A nanobody against an ApeI dehydratase-like protein

An aspartate stands out at this site, an acidic side chain on a helix rich in valine, isoleucine and leucine. The target is an ApeI dehydratase-like domain-containing protein from Gammaproteobacteria, possibly just one domain of it. Every structure and outcome here came from computation, and none from a binding experiment.

Target: MNPAAHATVLRIAANHPSLPGHFPGQPIVPGVVLIDCVLQEAERWLQRPVHVLALPNAKFTAPLLPDQAAELQLKLDADELRFTLSRDGAALAQGLFRIAPMGNAAA

Starting nanobody: QVQLVESGGGLVQPGRSLRLSCAASGYTYDILFMAWYRQAPGKQRELVASIIGGRPSYYADSVKGRFTISRDNGKNTVYLQMNSLKPEDTAVYYCNVESENYWGQGTQVTVSS

In silico complex, binder last:
């Protein structure tokens, strides 16, 4: 059975409310903000709330700056939601969420 | 090596409050996911509350409005404030941080007259 998959473009504006606005010269998107955005895109894609039960791994290999576009890939297989974030062919982040089985939720 | 230590459980009367603490040690990086689970005798472990990233905290329906999860970012400590306790809240409470494989010993909460 092929897992469901989704691809989209992710961009976090420099004026995003969660970005730390008082560290001049170091304007990178924190991992917390990236995770929030990834989960928001997953909920939009799946058309249902996503409740995270565990985060077995997450790896951030390169920074994303505000206003830069990144390619987000999402894959759902049973209760495993995987993401990969890349830019210009280079990996920025990847990880796995275990999510609540909202399996009987509105089909 | 990650270690989780839960504390704050006890025997309390219905309607009272308890505050659980979980100290996480052995981490060298920011923790993105923190959660409280509970397990009553003969039942499966269930998620009670969790924090992931900067998202609003998640709560199981049975505890919404009564329990509050919070964290101390500087100390890798997660808390569970439990108000208006009911006999059905009786369980061993466990914290979990970012890995299905790291669980503490748990802390017993007993709500009884």

Numbering is sequential along each chain, with no antibody scheme applied. In the starting model, the backbone of binder Gly54 hydrogen-bonded to that aspartate, Asp36, while binder Arg55 paired with target Glu43. Binder Leu32, Phe33 and Ile52 covered hydrophobic surface, and framework Tyr37 and Leu47 met target Leu53. Each step mutated the best design so far and was compared with it.

1. F33Q in CDR1 and G53I in CDR2 were predicted to destabilize the complex. Binder Phe33 had lain across target Val52, Leu53, Ala54 and Leu55, while binder Gly53 only grazed target Val32 and Asp36. The variant could not be placed with confidence. A polar amide on a hydrophobic stretch, or new bulk beside the helix, could have been responsible. The starting design stayed.

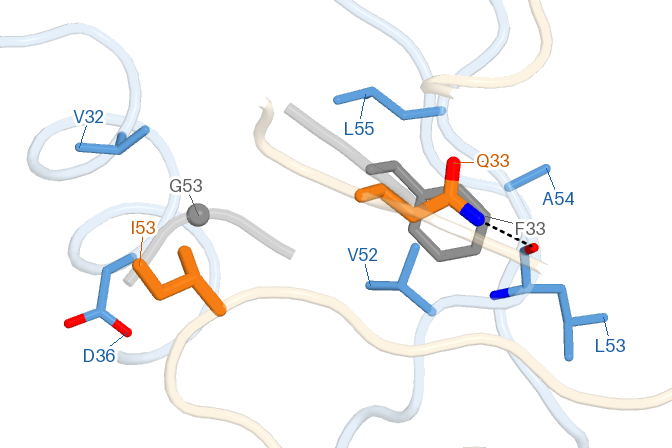
F33Q and G53I beside target Val32, Asp36 and Val52 to Leu55, with old side chains gray, new ones orange and target residues blue. In every panel, a dashed line is a polar contact in that particular model; the text follows the consensus of the predictions, so the two can differ.

2. Combining F33L, R55Y in CDR2 and N96V in CDR3 gave a large predicted loss, and no reliable pose emerged. Leucine kept position 33 hydrophobic but lacked the broad ring. Tyrosine could not reproduce the salt bridge from binder Arg55, which had also leaned on target Leu39, to target Glu43. Binder Asn96 had made no steady contact.

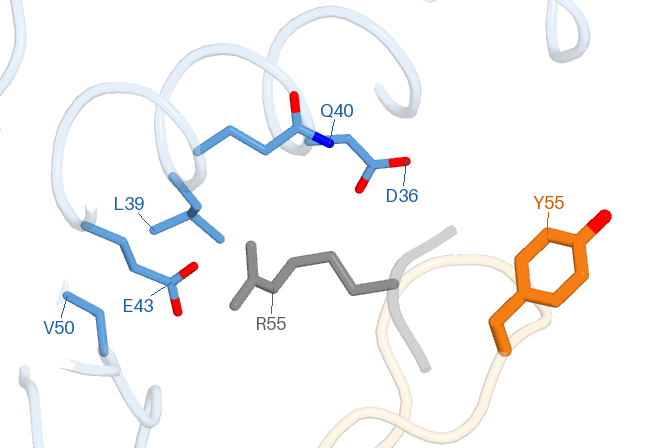
R55Y, overlaid on the earlier pose, near target Leu39, Glu43 and Val50.

3. D30E in CDR1 with E98N in CDR3 was computed to be favorable, and both were carried forward. Binder Asp30 had made no steady contact, but the longer glutamate packed against target Gly31 and Val32 and hydrogen-bonded to their backbone. Free amide groups at the start of a helix suit a carboxylate, so extra reach probably helped. Binder residue 98 remained peripheral, Ser99 gained packing and a hydrogen bond at target Leu55, and Glu100 lost its salt bridge to target Arg98.

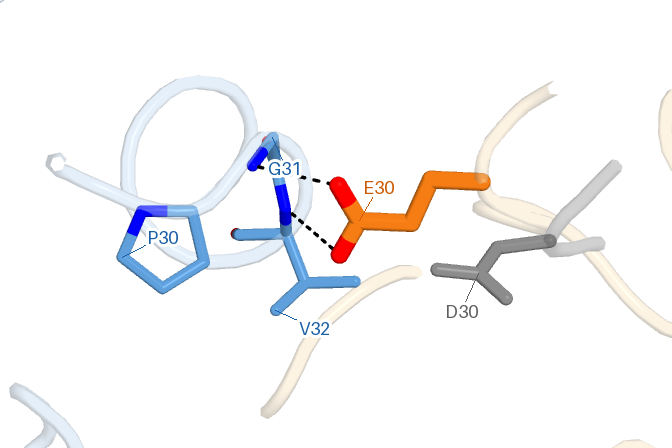
D30E beside target Pro30, Gly31 and Val32.

4. L32R and F33W in CDR1, together with G54A, were computed to be strongly unfavorable. Binder Leu32 had nestled among target Gly31, Val32, Ile35, Leu55 and Phe60, an awkward home for a charge. Tryptophan enlarged the neighboring ring, and alanine added a methyl group near target Asp36. With the binding mode unresolved, the cause remained uncertain.

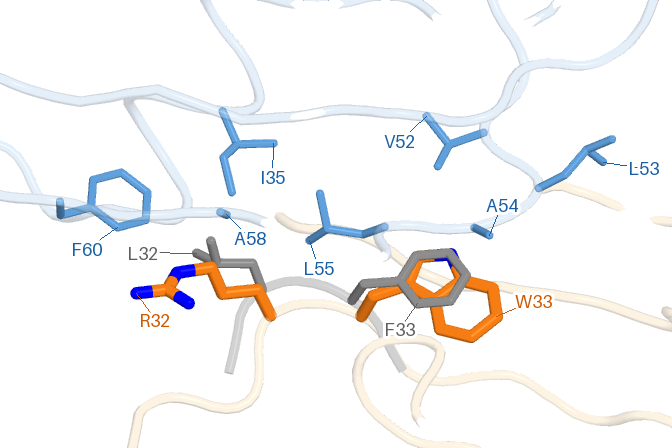
L32R and F33W near target Ile35, Val52 to Leu55, and Phe60.

5. L32D, with S50G and Y58H in CDR2, was predicted to destabilize the complex severely, leaving no trustworthy arrangement. Aspartate would be costly to bury in the hydrophobic patch around binder Leu32. Glycine removed the hydroxyl through which binder Ser50 had bonded to the backbone of target Val52. Histidine offered a smaller ring where binder Tyr58 had rested on target His51 and Leu53.

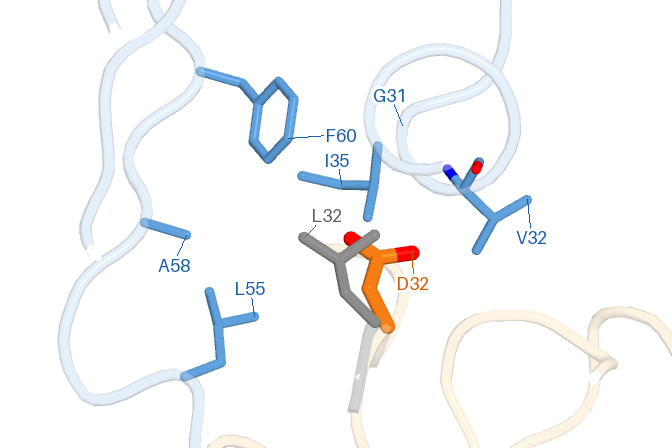
L32D, superimposed on the earlier pose, among target Val32, Ile35, Leu55 and Phe60.

6. L32V, F33L and G53L together produced a large predicted loss. All the new side chains were nonpolar, yet the nanobody found no convincing position. Hydrophobicity alone seemed insufficient: the smaller CDR1 residues may have underfilled the surface around target Leu55 and Phe60, or leucine at binder position 53 may have crowded the helix.

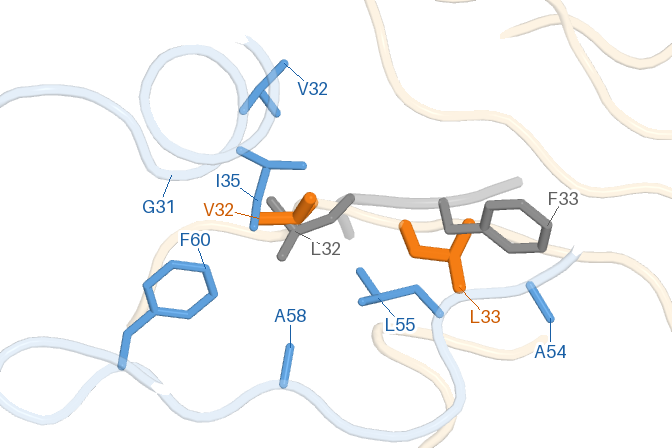
L32V and F33L facing target Val32, Ile35, Ala54, Leu55 and Phe60.

7. I52V, G54S and S57A, all in CDR2, were predicted to stabilize the complex and were kept. Binder Val52 still touched target Leu39 and Val52 but gave up the isoleucine's contacts with Ile35 and Phe97. Binder Ser54 retained the backbone hydrogen bond to target Asp36 and added a bond from its hydroxyl, a plausible source of the gain. Binder position 57 had no steady partner before or after. Framework Tyr37 recovered a lapsed hydrogen bond to the backbone of target Leu53, while binder Ser99 let go of target Leu55.

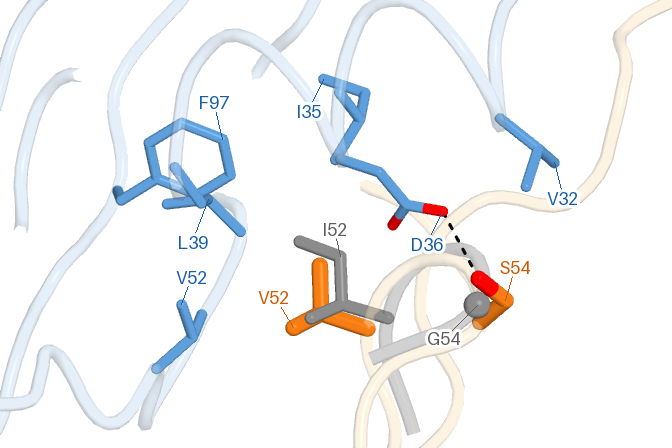
I52V and G54S near target Ile35, Asp36, Leu39, Val52 and Phe97.

8. T28I in CDR1, with S99G and N101D in CDR3, yielded a predicted gain and became the best design so far. The contacts did not explain it. Binder positions 28 and 101 made no steady contact, Gly99 merely brushed target Leu55 and Pro56 as serine had, and binder Leu32 lost its packing on target Ile35. An indirect effect on loop shape was possible.

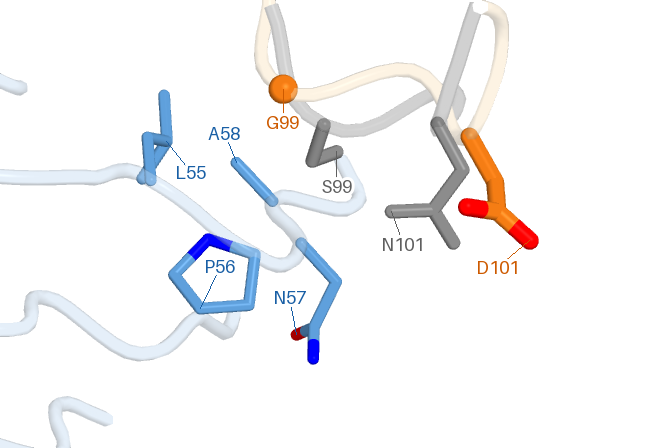
S99G and N101D, shown with target Leu55, Pro56, Asn57 and Ala58.

9. The CDR2 mutations S50T, G53L and Y58R were computed to be highly unfavorable, with no dependable pose. By now binder Tyr58 packed against target His51, Leu53 and Ala106 and hydrogen-bonded to Asn104, an arrangement a flexible arginine might not sustain. Threonine added a methyl group where binder Ser50 met the target backbone, and leucine again replaced the glycine next to the helix.

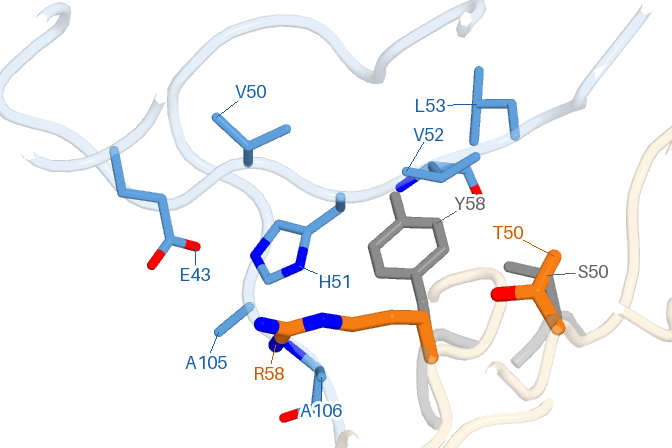
Y58R and S50T, laid onto the earlier pose, near target His51, Val52, Leu53 and Ala106.

10. V52T, S54H and Y59I, again in CDR2, brought a predicted loss. Binder Thr52 kept the valine's contacts, but that meant a hydroxyl against hydrophobic target Leu39 and Val52, which may have been costly. Binder His54 preserved the hydrogen bonding to target Asp36 and added packing there and on Val32, so no lost contact accounted for the result. Binder position 59 stayed unengaged.

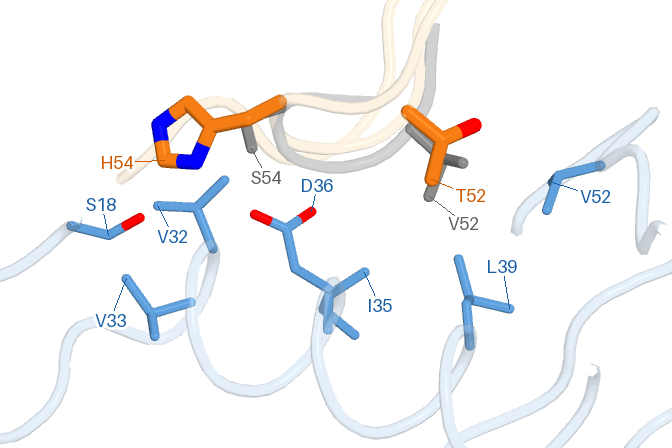
V52T and S54H beside target Val32, Asp36, Leu39 and Val52.

11. S54R, A57S and N98E were predicted to destabilize the complex. Despite its positive charge, binder Arg54 formed no salt bridge with target Asp36; it kept only the backbone bond and packed on target Val32. Binder Ser57 lost the alanine's faint touch on target Ala107. Binder Glu98, Gly99 and Leu32 engaged target Leu55, but binder Glu30 lost its hydrogen bonds to the start of the helix, apparently a poor exchange.

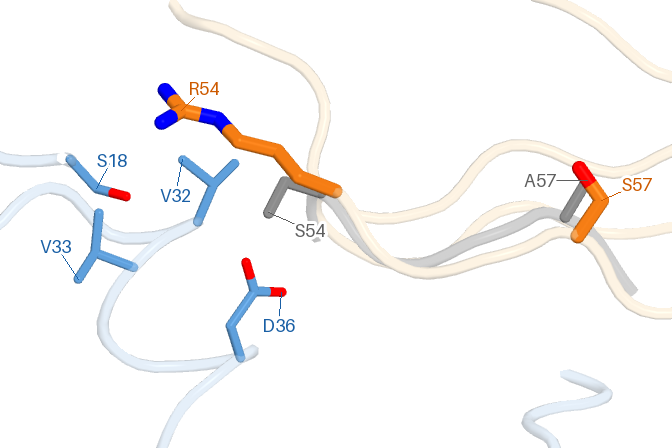
S54R and A57S, shown with target Val32, Val33 and Asp36.

12. R55K, Y58F and G99P were computed to be unfavorable. Binder Lys55 kept the salt bridge to target Glu43 and the packing on Leu39, but lacked the arginine's hydrogen bond to the backbone of target Val50. Binder Phe58 packed as tyrosine had, without the bond to target Asn104. Binder Pro99 gained contact with target Leu55, Asn57 and Ala58, so the missing hydrogen bonds may have outweighed the added packing.

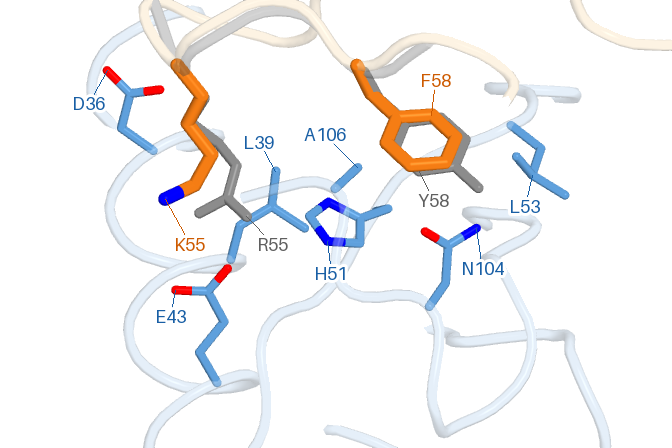
Y58F and R55K near target Leu39, Glu43, His51, Leu53 and Asn104.

13. With Y58W, Y59F and G99S came a large predicted loss. Binder Trp58 packed on and hydrogen-bonded to target His51, but no longer reached Leu53, Asn104 or Ala106, suggesting that the bigger ring fitted less well. Binder Phe59 had no steady contact. Binder Ser99 bonded to the backbone of target Pro56, and binder Glu100 packed on that proline, without rescuing the variant.

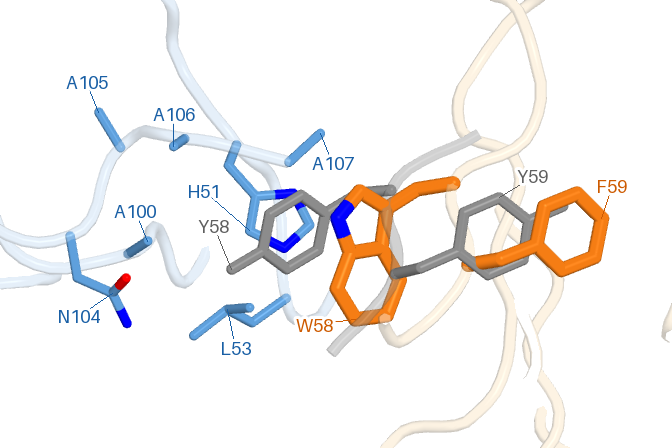
Y58W and Y59F, shown with target His51, Leu53, Asn104 and Ala106.

14. S54D, Y58I and G99D were predicted to destabilize the complex greatly, and the model settled on no credible pose. Aspartate at binder position 54 would face the like charge of target Asp36, while isoleucine at 58 had neither the tyrosine's ring nor its hydroxyl. Binder Gly99 had been only marginally involved.

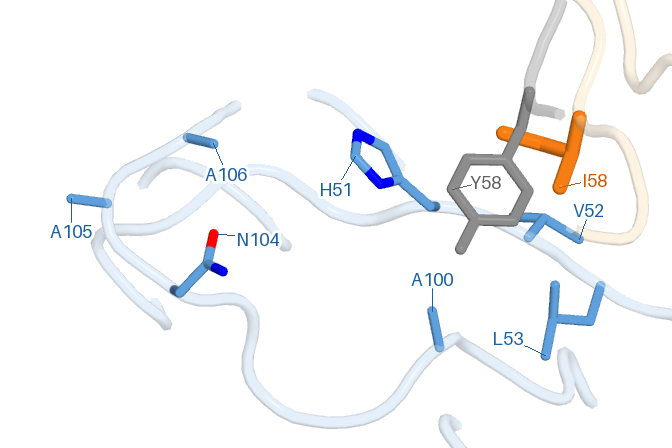
Y58I near target His51, Leu53, Asn104 and Ala106.

15. A57T paired with N98S was computed to be strongly unfavorable. Binder Ala57 and Asn98 had only skimmed target Ala107 and Leu55, respectively, and their replacements made no steady contact. Binder Tyr58 slipped off target Leu53, perhaps disturbed by its newly branched neighbor, while binder Leu32 regained target Ile35. These small shifts hardly explained so large a loss.

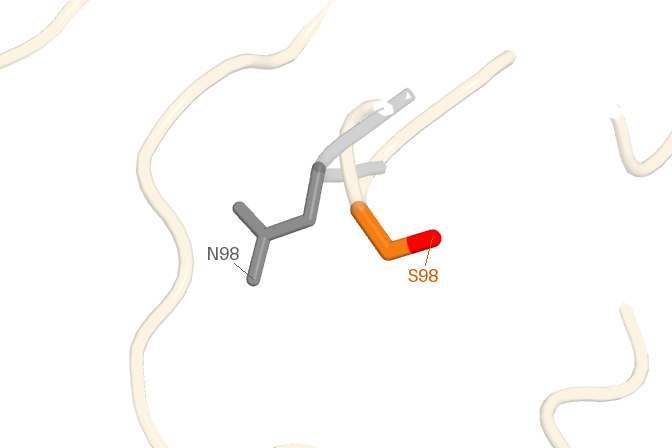
N98S, with no target residue near enough to be drawn.

16. E30L and Y59M resulted in a large predicted loss, with the nanobody's placement left uncertain. A leucine side chain could not make the hydrogen bonds from binder Glu30 to the backbone of target Gly31 and Val32. Since binder Tyr59 had no steady contact, E30L was the likelier cause, although it was not tested alone.

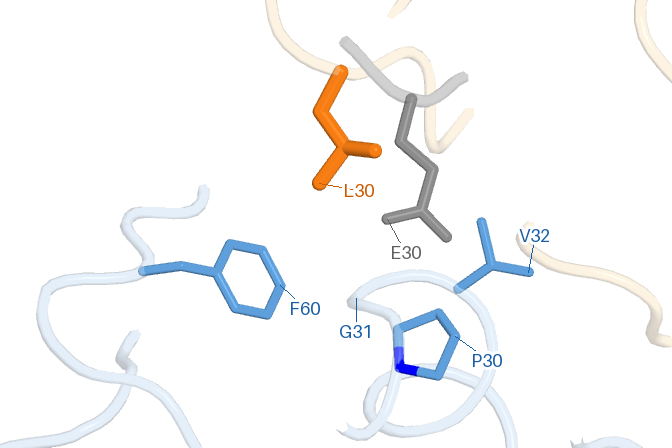
E30L beside target Pro30, Gly31, Val32 and Phe60.

17. V52I and N98H were predicted to destabilize the complex substantially. Binder Ile52 restored contact with target Ile35 and Phe97, and binder His98 packed on target Leu55 and bonded to it backbone to backbone. Binder Glu30, however, lost its packing on target Gly31 and Val32 and its bond to the Val32 backbone. As in step 11, closer contact with target Leu55 coincided with a looser hold on the helix.

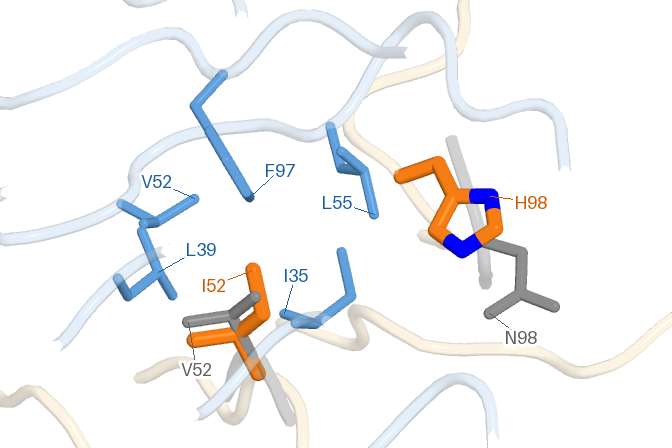
V52I and N98H near target Ile35, Leu39, Val52, Leu55 and Phe97.

18. F33L combined with Y58R was computed to be very unfavorable, and no well-defined complex formed in the model. The pair removed the binder's aromatic rings from the target stretch running from His51 to Leu55. Each mutation had appeared in earlier losses, but always in company, so their shares could not be separated.

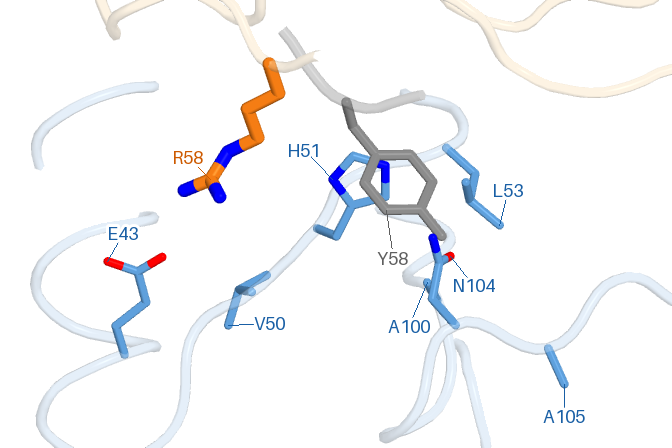
Y58R near target His51, Leu53 and Asn104.

The best design overall came from step 8 and carried T28I, D30E, I52V, G54S, S57A, E98N, S99G and N101D. It was predicted to be far more favorable than the start, with moderate confidence in the modelled interface.

Final nanobody: QVQLVESGGGLVQPGRSLRLSCAASGYIYEILFMAWYRQAPGKQRELVASIVGSRPAYYADSVKGRFTISRDNGKNTVYLQMNSLKPEDTAVYYCNVNGEDYWGQGTQVTVSS

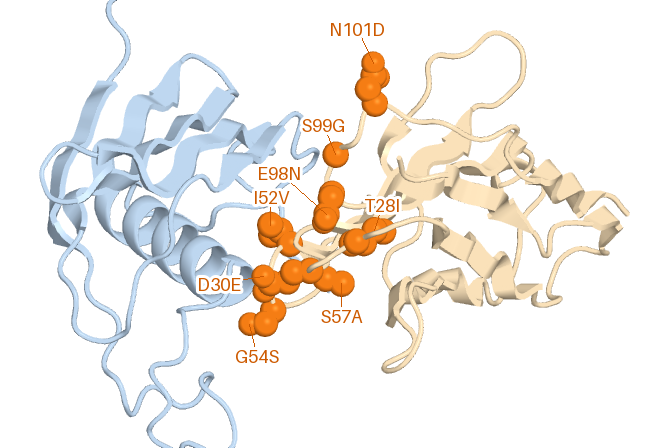
The whole final complex, with the target pale blue, the binder pale orange and side chains that differ from the start as orange spheres.

For this target, the predictions favored a hydrophobic center with well-placed polar groups around it. Binder Leu32 covered target Gly31, Val32 and Phe60, binder Phe33 spanned target Val52 to Leu55, and binder Val52 met target Leu39 and Val52. Along the helix, they favored a glutamate at binder position 30 reaching the backbone, a small hydrogen-bond donor at 54 for target Asp36, and arginine at 55 for target Glu43 and the Val50 backbone. Binder Tyr58 supplied a ring for target His51 and Leu53 and a hydroxyl for Asn104, while binder Ser50 and Tyr37 bonded to the nearby target backbone.

The predictions disfavored variants with a charge at binder position 32, an acid at 54, bulk in place of Gly53, or any tested replacement of Phe33 or Tyr58. Extra CDR3 contact with target Leu55 did not pay when binder Glu30 lost its hold. Because mutations always came in groups, each of these preferences remained an inference.